Interviewer: The starting design is a 77-residue minibinder against ScpB, an SMC-Scp complex subunit from the TACK group. How does it sit?

Target: MSSWERAKRLLEALLFASSRAVDEGTIERVCGLRGEEIGEAVREINEELAGHPFIVEALDGKYLMKLKREYEIAVSSFFESKLLSKAELRTLAVIAANEPLDISSLVAYRGGASRRHLRKLRSLGLISVSREGRRKVLRTTAKFKSMFSIESGGEIVEPGDGGSGDKT

Starting binder: DSFKDFLKAMKAGEGGGDPEDYEQALEELKPLIREAYRELKKNPNDPKAEEKFVQVVSDFLIVMAKYEEALEEEEEQ

Computed backbone of the complex, before any changes:
Amino acid sequence: MSSWERAKRLLEALLFASSRAVDEGTIERVCGLRGEEIGEAVREINEELAGHPFIVEALDGKYLMKLKREYEIAVSSFFESKLLSKAELRTLAVIAANEPLDISSLVAYRGGASRRHLRKLRSLGLISVSREGRRKVLRTTAKFKSMFSIESGGEIVEPGDGGSGDKT
Amino acid sequence: DSFKDFLKAMKAGEGGGDPEDYEQALEELKPLIREAYRELKKNPNDPKAEEKFVQVVSDFLIVMAKYEEALEEEEEQ
């Protein structure tokens, strides 16, 4: 296998394993591809995937492997969860059960993969991270409780209050 | 149990439900999630409590995705 072919296979593996778009810096670090080489490798990968349900998309210097839209639509009725995987839901369950929970304890419970889950759970607004001294502490949010119709034990504060005059 | 039969048929891809059917299913899932959450808080290390929470939340997300699809189809025609 040529070094070029090896770098392409490694890029394909990186994009397949990633749950989020991957920036060029990470691609360079993992695959040894730079600048125009990344675009060239992606074009070749997409050519090889032409008969398959997968495609690599590029946007704003990041790359993501995903299902082609027609296949995503065709199989969507068989997905059990399109928003969160079972692994991500188990991470959410551990946080919900043990909040307030520091991140090191979560990793001890769930292993290192749980750090990736935190990014998705936070982006969906289901958990929050706050710094309490030297620790980062995890809690479920008011949105989590509202989305699943769970009564909050405390006062709910809406995130993203950009219009209020009272800032602290 | 007609609610569990609905979920099973929906996951199997049988029939397209109206948005109203999915709304009803979401409303029936909410008390199940509430109970699963309370049980999880009482028994944070119980794998059965964890599994129950994961399952009911997974069902909720599946129904929500179906609801959004049904709303989009109505808006297209």

Designer: Its second and third helices cover a largely hydrophobic patch. Binder Tyr37, Leu40 and Phe53 lie over target Ala93, Ala96, Ala97 and Phe144, while binder Ile33, Val57 and Phe60 surround target Phe148. All structures and binding changes here are computed, not measured.

Interviewer: What happens with Ile33 to Leu and Phe53 to Leu?

Designer: Computed binding goes down sharply, and no reliable pose emerges. Binder Ile33 originally meets target Phe148, and binder Phe53 meets target Ala93 and Phe144. Leucine keeps the hydrophobicity, so shape probably matters at one or both sites.

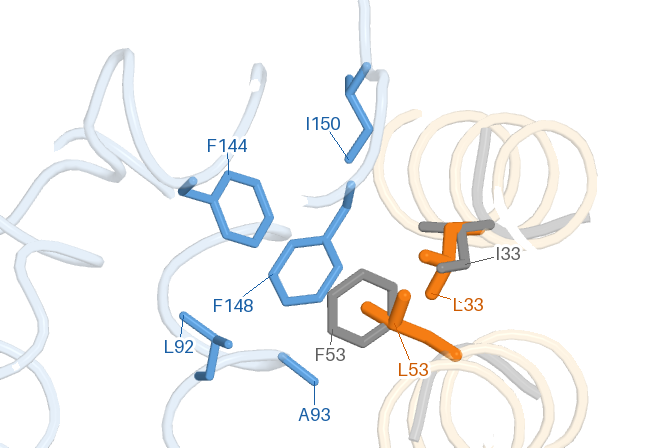
Phe53 to Leu and Ile33 to Leu are overlaid on the earlier pose, old side chains gray and new orange, with target residues including Phe144 and Phe148 blue. Here and below, any dashes link polar atoms that lie close in one sampled model; the description keeps to bonds found in a majority of the models.

Interviewer: And Ala12 to Ile, Asn45 to Val, Phe60 to Tyr and Leu61 to Ser?

Designer: Predicted affinity is lower. The pose shifts, Tyr60 keeps target Phe148 but loses Met147, and Ser61 only grazes target Leu83 and Leu84. Added polarity may suit this greasy surface poorly. The other swaps make no steady contact.

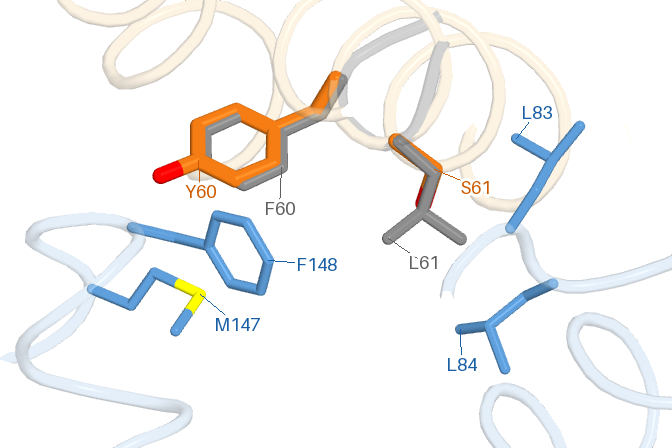
Phe60 to Tyr and Leu61 to Ser appear beside target Leu83, Leu84, Met147 and Phe148.

Interviewer: What about Arg34 to Lys with Glu69 to Gly?

Designer: The pair is predicted to impair binding. Arg34, on helix 2, hydrogen-bonds to the backbone of target Ser149; lysine keeps the charge but loses that bond, perhaps through shorter reach. Position 69 has no lasting target contact.

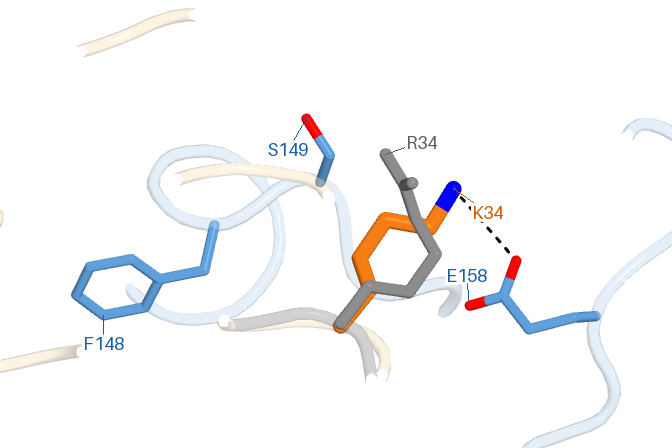
Arg34 to Lys is shown near target Phe148 and Ser149.

Interviewer: Phe53 to Met and Phe60 to Leu?

Designer: This candidate is far inferior by the score, with no dependable pose. Helix 3 gives up the rings that meet target Phe144 and Phe148, and aliphatic side chains may not replace their broad surfaces.

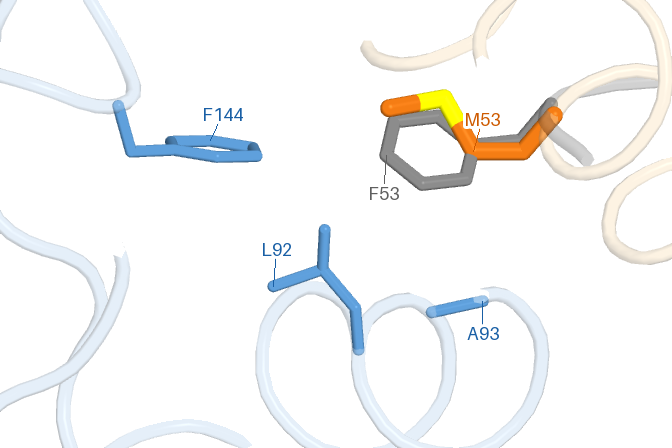
Phe53 to Met is overlaid on the earlier pose by target Leu92, Ala93 and Phe144.

Interviewer: How about Asp18 to Thr, Lys30 to Arg, Arg38 to Tyr and Lys41 to Arg?

Designer: Computed binding goes up, making this the running best. Lys41 bonds to the backbone of target Ala96, whereas Arg41 also reaches those of target Ala97 and Glu99. Arg30 trades contact with target Ser149 for a backbone bond to target Met147. Position 38, previously unengaged, now lies against target Ile150 and bonds to the backbone of target Glu151. Loop residue 18 stays uninvolved. Arginine's spread of hydrogen-bond donors plausibly suits exposed carbonyls, though no swap earns the credit alone.

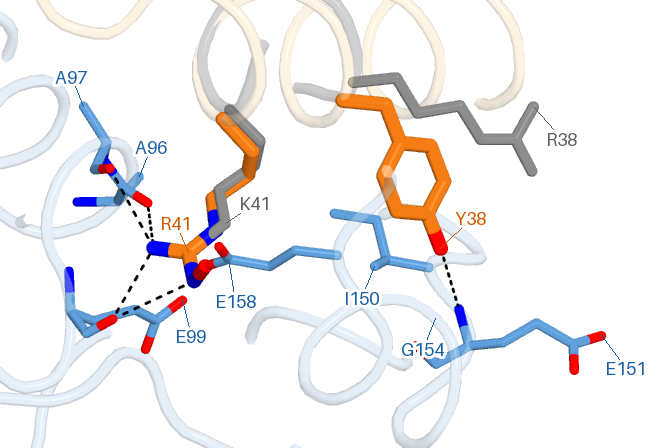
Lys41 to Arg and Arg38 to Tyr appear with target Ala96, Ala97, Glu99, Ile150 and Glu151.

Interviewer: From there, Arg30 to Asn, Arg34 to Leu, Ile62 to Met and Ala65 to Val?

Designer: Together they are predicted to be harmful. The arginines' backbone bonds to target Met147 and Ser149 vanish, as do binder Tyr38's contacts. A new bond from binder Gln55 to target Lys86 apparently cannot compensate. Positions 62 and 65 still only brush target Leu83.

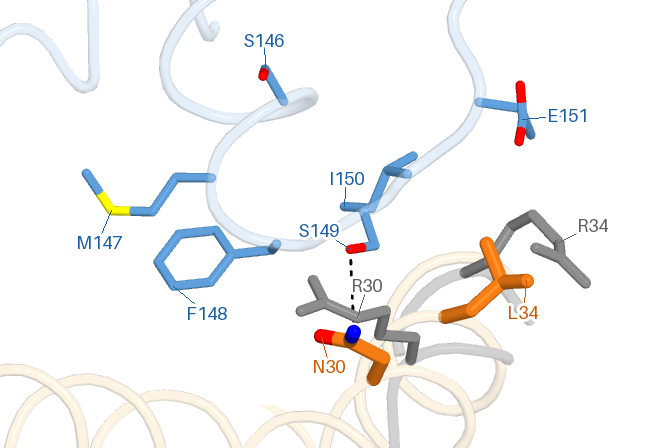
Arg34 to Leu and Arg30 to Asn are drawn along target Ser146 through Glu151.

Interviewer: Leu40 to Ala with Glu50 to Pro?

Designer: Predicted affinity is much lower, and the pose becomes uncertain. Alanine shortens the side chain covering target Ala93 and Ala97, while proline removes a salt bridge to target Arg90 and may disturb helix 3.

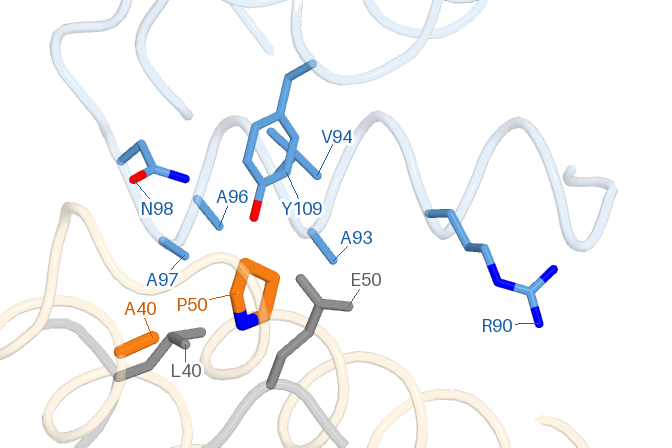
Glu50 to Pro and Leu40 to Ala appear near target Arg90, Ala93 and Ala97.

Interviewer: What do Pro44 to Trp and Phe60 to Met do?

Designer: Computed binding drops steeply. In the loop, Trp44 adds contacts with target Asn98 and Tyr109, but binder Arg41 loses its bonds to target Ala97 and Glu99, and binder Met60 lets go of target Phe148. The extra bulk may displace more useful interactions.

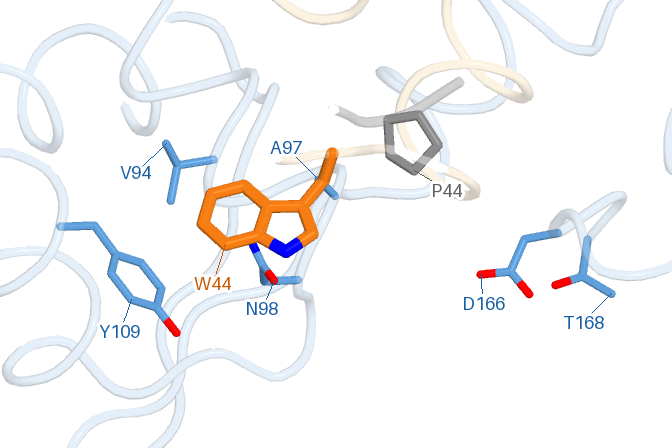
Pro44 to Trp is shown with target Ala97, Asn98 and Tyr109.

Interviewer: Arg34 to Tyr, Tyr37 to Phe, Val57 to Thr and Glu68 to Arg?

Designer: That candidate is inferior by the score. Phe37 lacks the hydroxyl that bonds to target Glu99, Tyr34 loses the bond to target Ser149, and reversing the charge at 68 breaks a salt bridge with target Lys82. Binder Thr57 moves from target Leu89 to Phe148. The whole pose shifts, so blame is hard to assign.

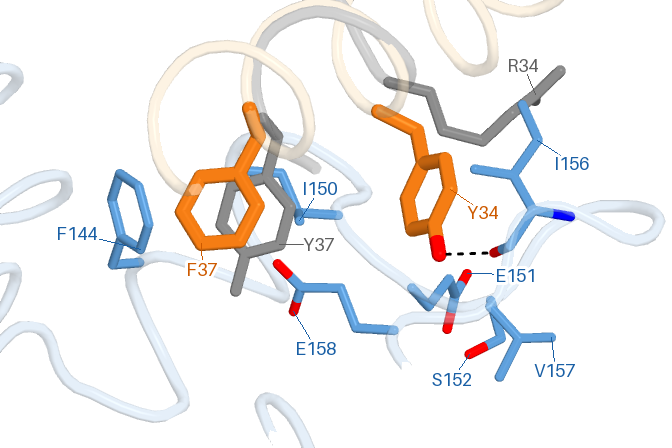
Tyr37 to Phe and Arg34 to Tyr appear beside target Phe144, Ile150 and Glu151.

Interviewer: And Ile33 to Val with Ser58 to Asn?

Designer: They are predicted to improve binding, and both join the running best. The smaller Val33 still touches target Phe148, which binder Arg30 now also leans against. On helix 3, Asn58 rests on target Leu89, which serine scarcely reaches. Either change might give a closer fit.

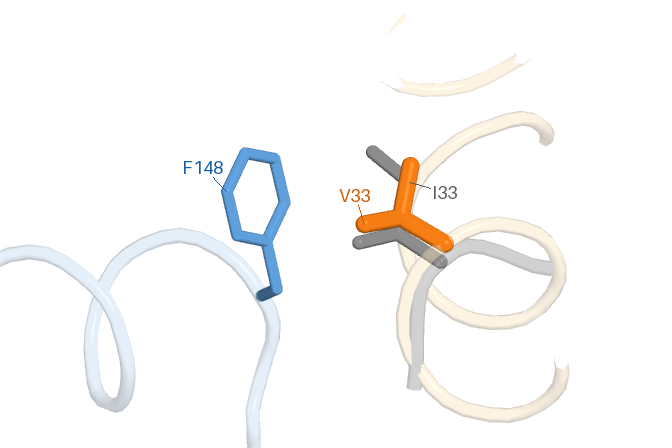
Ile33 to Val is shown against target Phe148.

Interviewer: Arg30 to Lys and Glu51 to Ile?

Designer: The pair is predicted to be harmless but offers no gain, so it is not kept. Lys30 retains target Phe148 without the bond to target Met147, and Ile51 gives up salt bridges to target Lys86 and Arg90. Those polar links seem dispensable here.

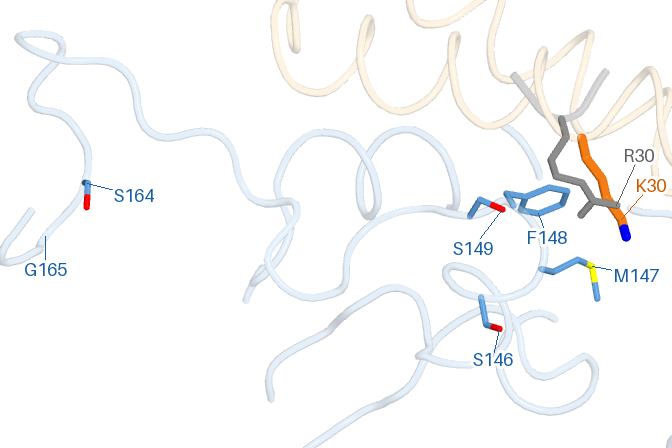
Arg30 to Lys appears near target Met147 and Phe148.

Interviewer: What about Arg34 to Gln, Asn58 to Leu, Ile62 to Leu and Ala65 to Phe?

Designer: Computed binding goes down. Gln34 still bonds to the target backbone, at Phe148 and Ser149, and binder Leu58 touches target Lys86 and Leu89. Position 62 loses target Leu83, which binder Phe65 only skims. These contacts do not clearly explain the decline.

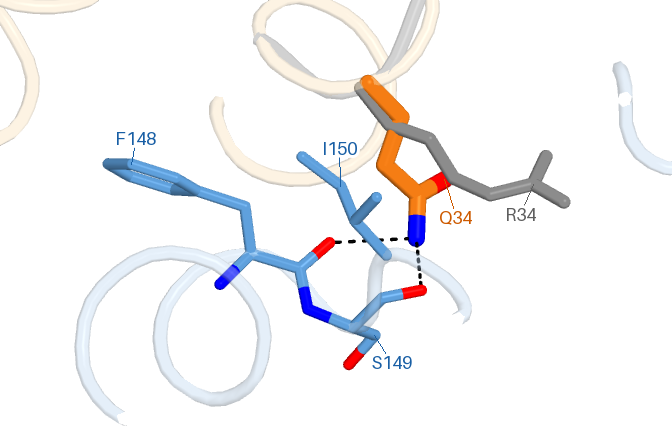
Arg34 to Gln is drawn with target Phe148, Ser149 and Ile150.

Interviewer: Gln55 to Val and Glu68 to Asp?

Designer: Predicted affinity is about the same, and the running best stands. Position 55 loses only a glancing touch on target Lys86, while the shorter Asp68 preserves the salt bridge to target Lys82.

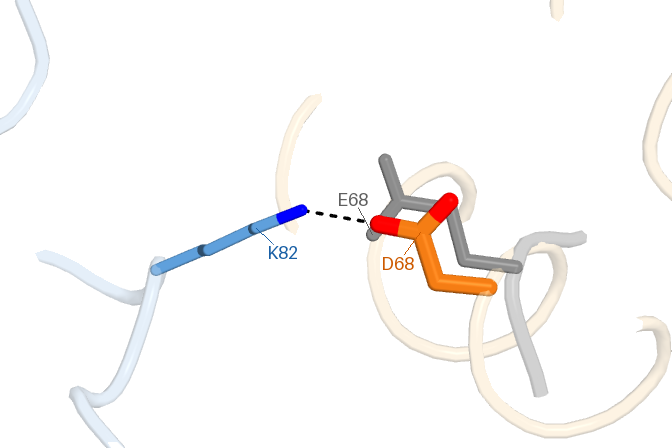
Glu68 to Asp is shown beside target Lys82.

Interviewer: How do Phe3 to Gly, Glu50 to Thr, Ile62 to Leu and Tyr67 to Lys fare?

Designer: They are roughly level by the score and are not carried forward. Positions 3 and 67 make no steady target contact, and 50 is marginal before and after. Leu62 loosens from target Leu83 and binder Glu51 loses its bridge to target Lys86, seemingly at little cost.

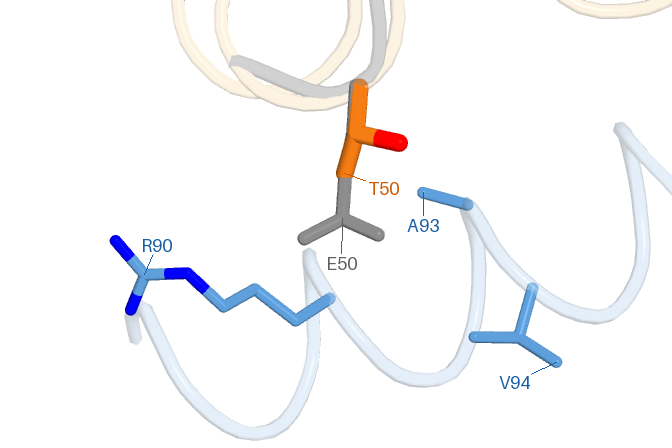
Glu50 to Thr appears near target Arg90, Ala93 and Val94.

Interviewer: Val33 to Leu, Leu40 to Tyr, Arg41 to Leu and Glu51 to Ala?

Designer: These are predicted to be very harmful. The pose shifts, with Leu33 adding target Met147 and Tyr40 losing target Ala97. Leucine at 41 cannot make arginine's hydrogen bonds to the target backbone. Ala51 loses its salt bridges too, but that loss was tolerated earlier, so the helix 2 swaps are likelier causes.

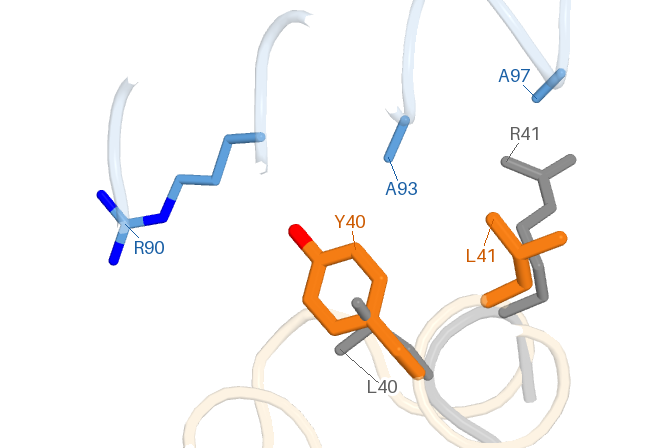
Arg41 to Leu and Leu40 to Tyr are shown with target Arg90, Ala93 and Ala97.

Interviewer: And Arg30 to Tyr, Arg41 to Met, Phe53 to Leu and Asn58 to Lys?

Designer: Computed binding falls a long way, leaving no trustworthy pose. The swaps remove backbone-bonding arginines and the ring nestled among target Leu92, Ala93, Ala96 and Phe144, and put a charge near target Leu89. Any of these could contribute.

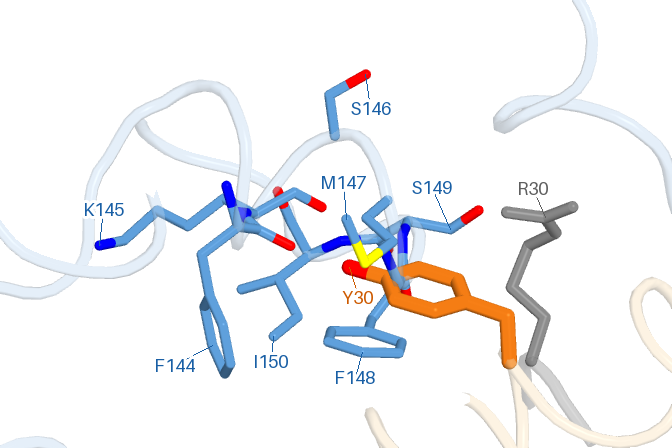
Arg30 to Tyr is overlaid on the earlier pose along target Phe144 through Ile150.

Interviewer: Arg34 to Glu, Tyr38 to His, Leu40 to Ile and Pro44 to Glu?

Designer: Predicted affinity is lower. Glu34 and His38 lose the backbone bonds to target Ser149 and Glu151; a carboxylate cannot donate hydrogen bonds as arginine does. Binder Glu44 leaves target Ala97, and binder Arg41 loses its bond there. Ile40 still covers the target's alanines, so it may be the mildest swap.

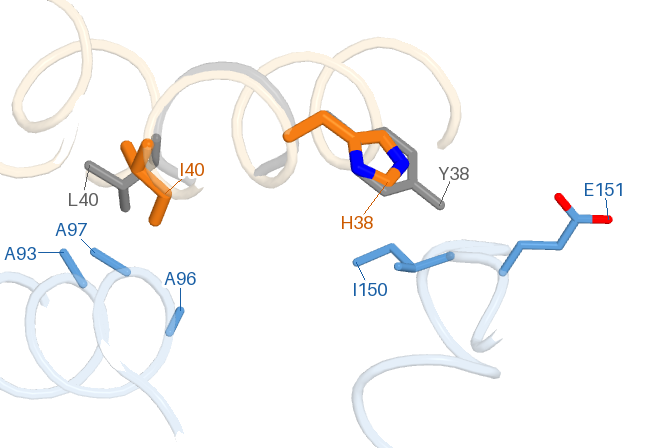
Leu40 to Ile and Tyr38 to His appear with target Ala93, Ala96, Ala97, Ile150 and Glu151.

Interviewer: What about Val33 to Leu with Leu40 to Trp?

Designer: They are predicted to impair binding severely, and the binder finds no convincing placement. Both enlarge side chains already in contact, with target Phe148 and with target Ala93 and Ala97, so crowding is plausible.

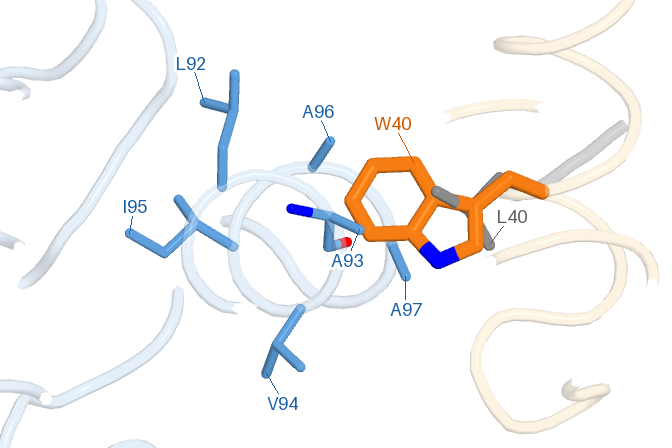
Leu40 to Trp is overlaid on the earlier pose by target Leu92 through Ala97.

Interviewer: Which design is best overall?

Designer: The one carrying Asp18 to Thr, Lys30 to Arg, Ile33 to Val, Arg38 to Tyr, Lys41 to Arg and Ser58 to Asn. It is superior to the start by the score, with a confidently predicted interface.

Final binder: DSFKDFLKAMKAGEGGGTPEDYEQALEELRPLVREAYYELRKNPNDPKAEEKFVQVVNDFLIVMAKYEEALEEEEEQ

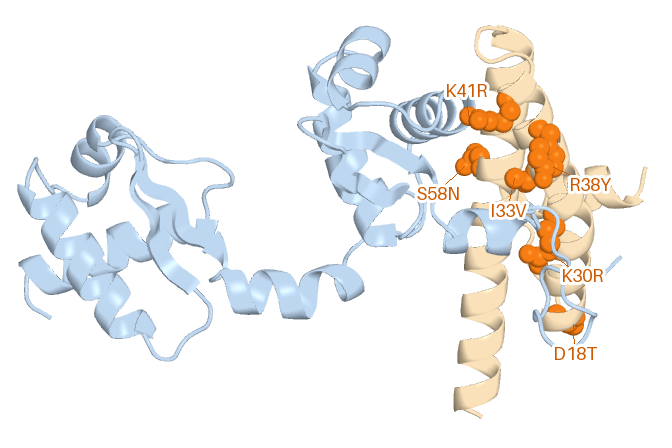
The final complex shows the target in pale blue and the binder in pale orange, with side chains changed from the start as orange spheres.

Interviewer: So what does this target want from a binder?

Designer: The predictions favor a closely fitted hydrophobic center edged with hydrogen bonds to the target backbone, although grouped swaps make each preference an inference. In the binder's center, that means phenylalanine at 53 and 60, a compact branched residue at 33, and a medium aliphatic one at 40, over the target's alanines. Around it, they favor arginine at 34 and 41, tyrosine at 37 and 38, and perhaps asparagine at 58. Lysine at 30, aspartate at 68 and loss of the salt bridges at 51 appear tolerated.

They argue against removing the central rings, putting leucine at 33, making 40 tiny or aromatic, adding bulk at 44, or replacing Arg34 or Arg41.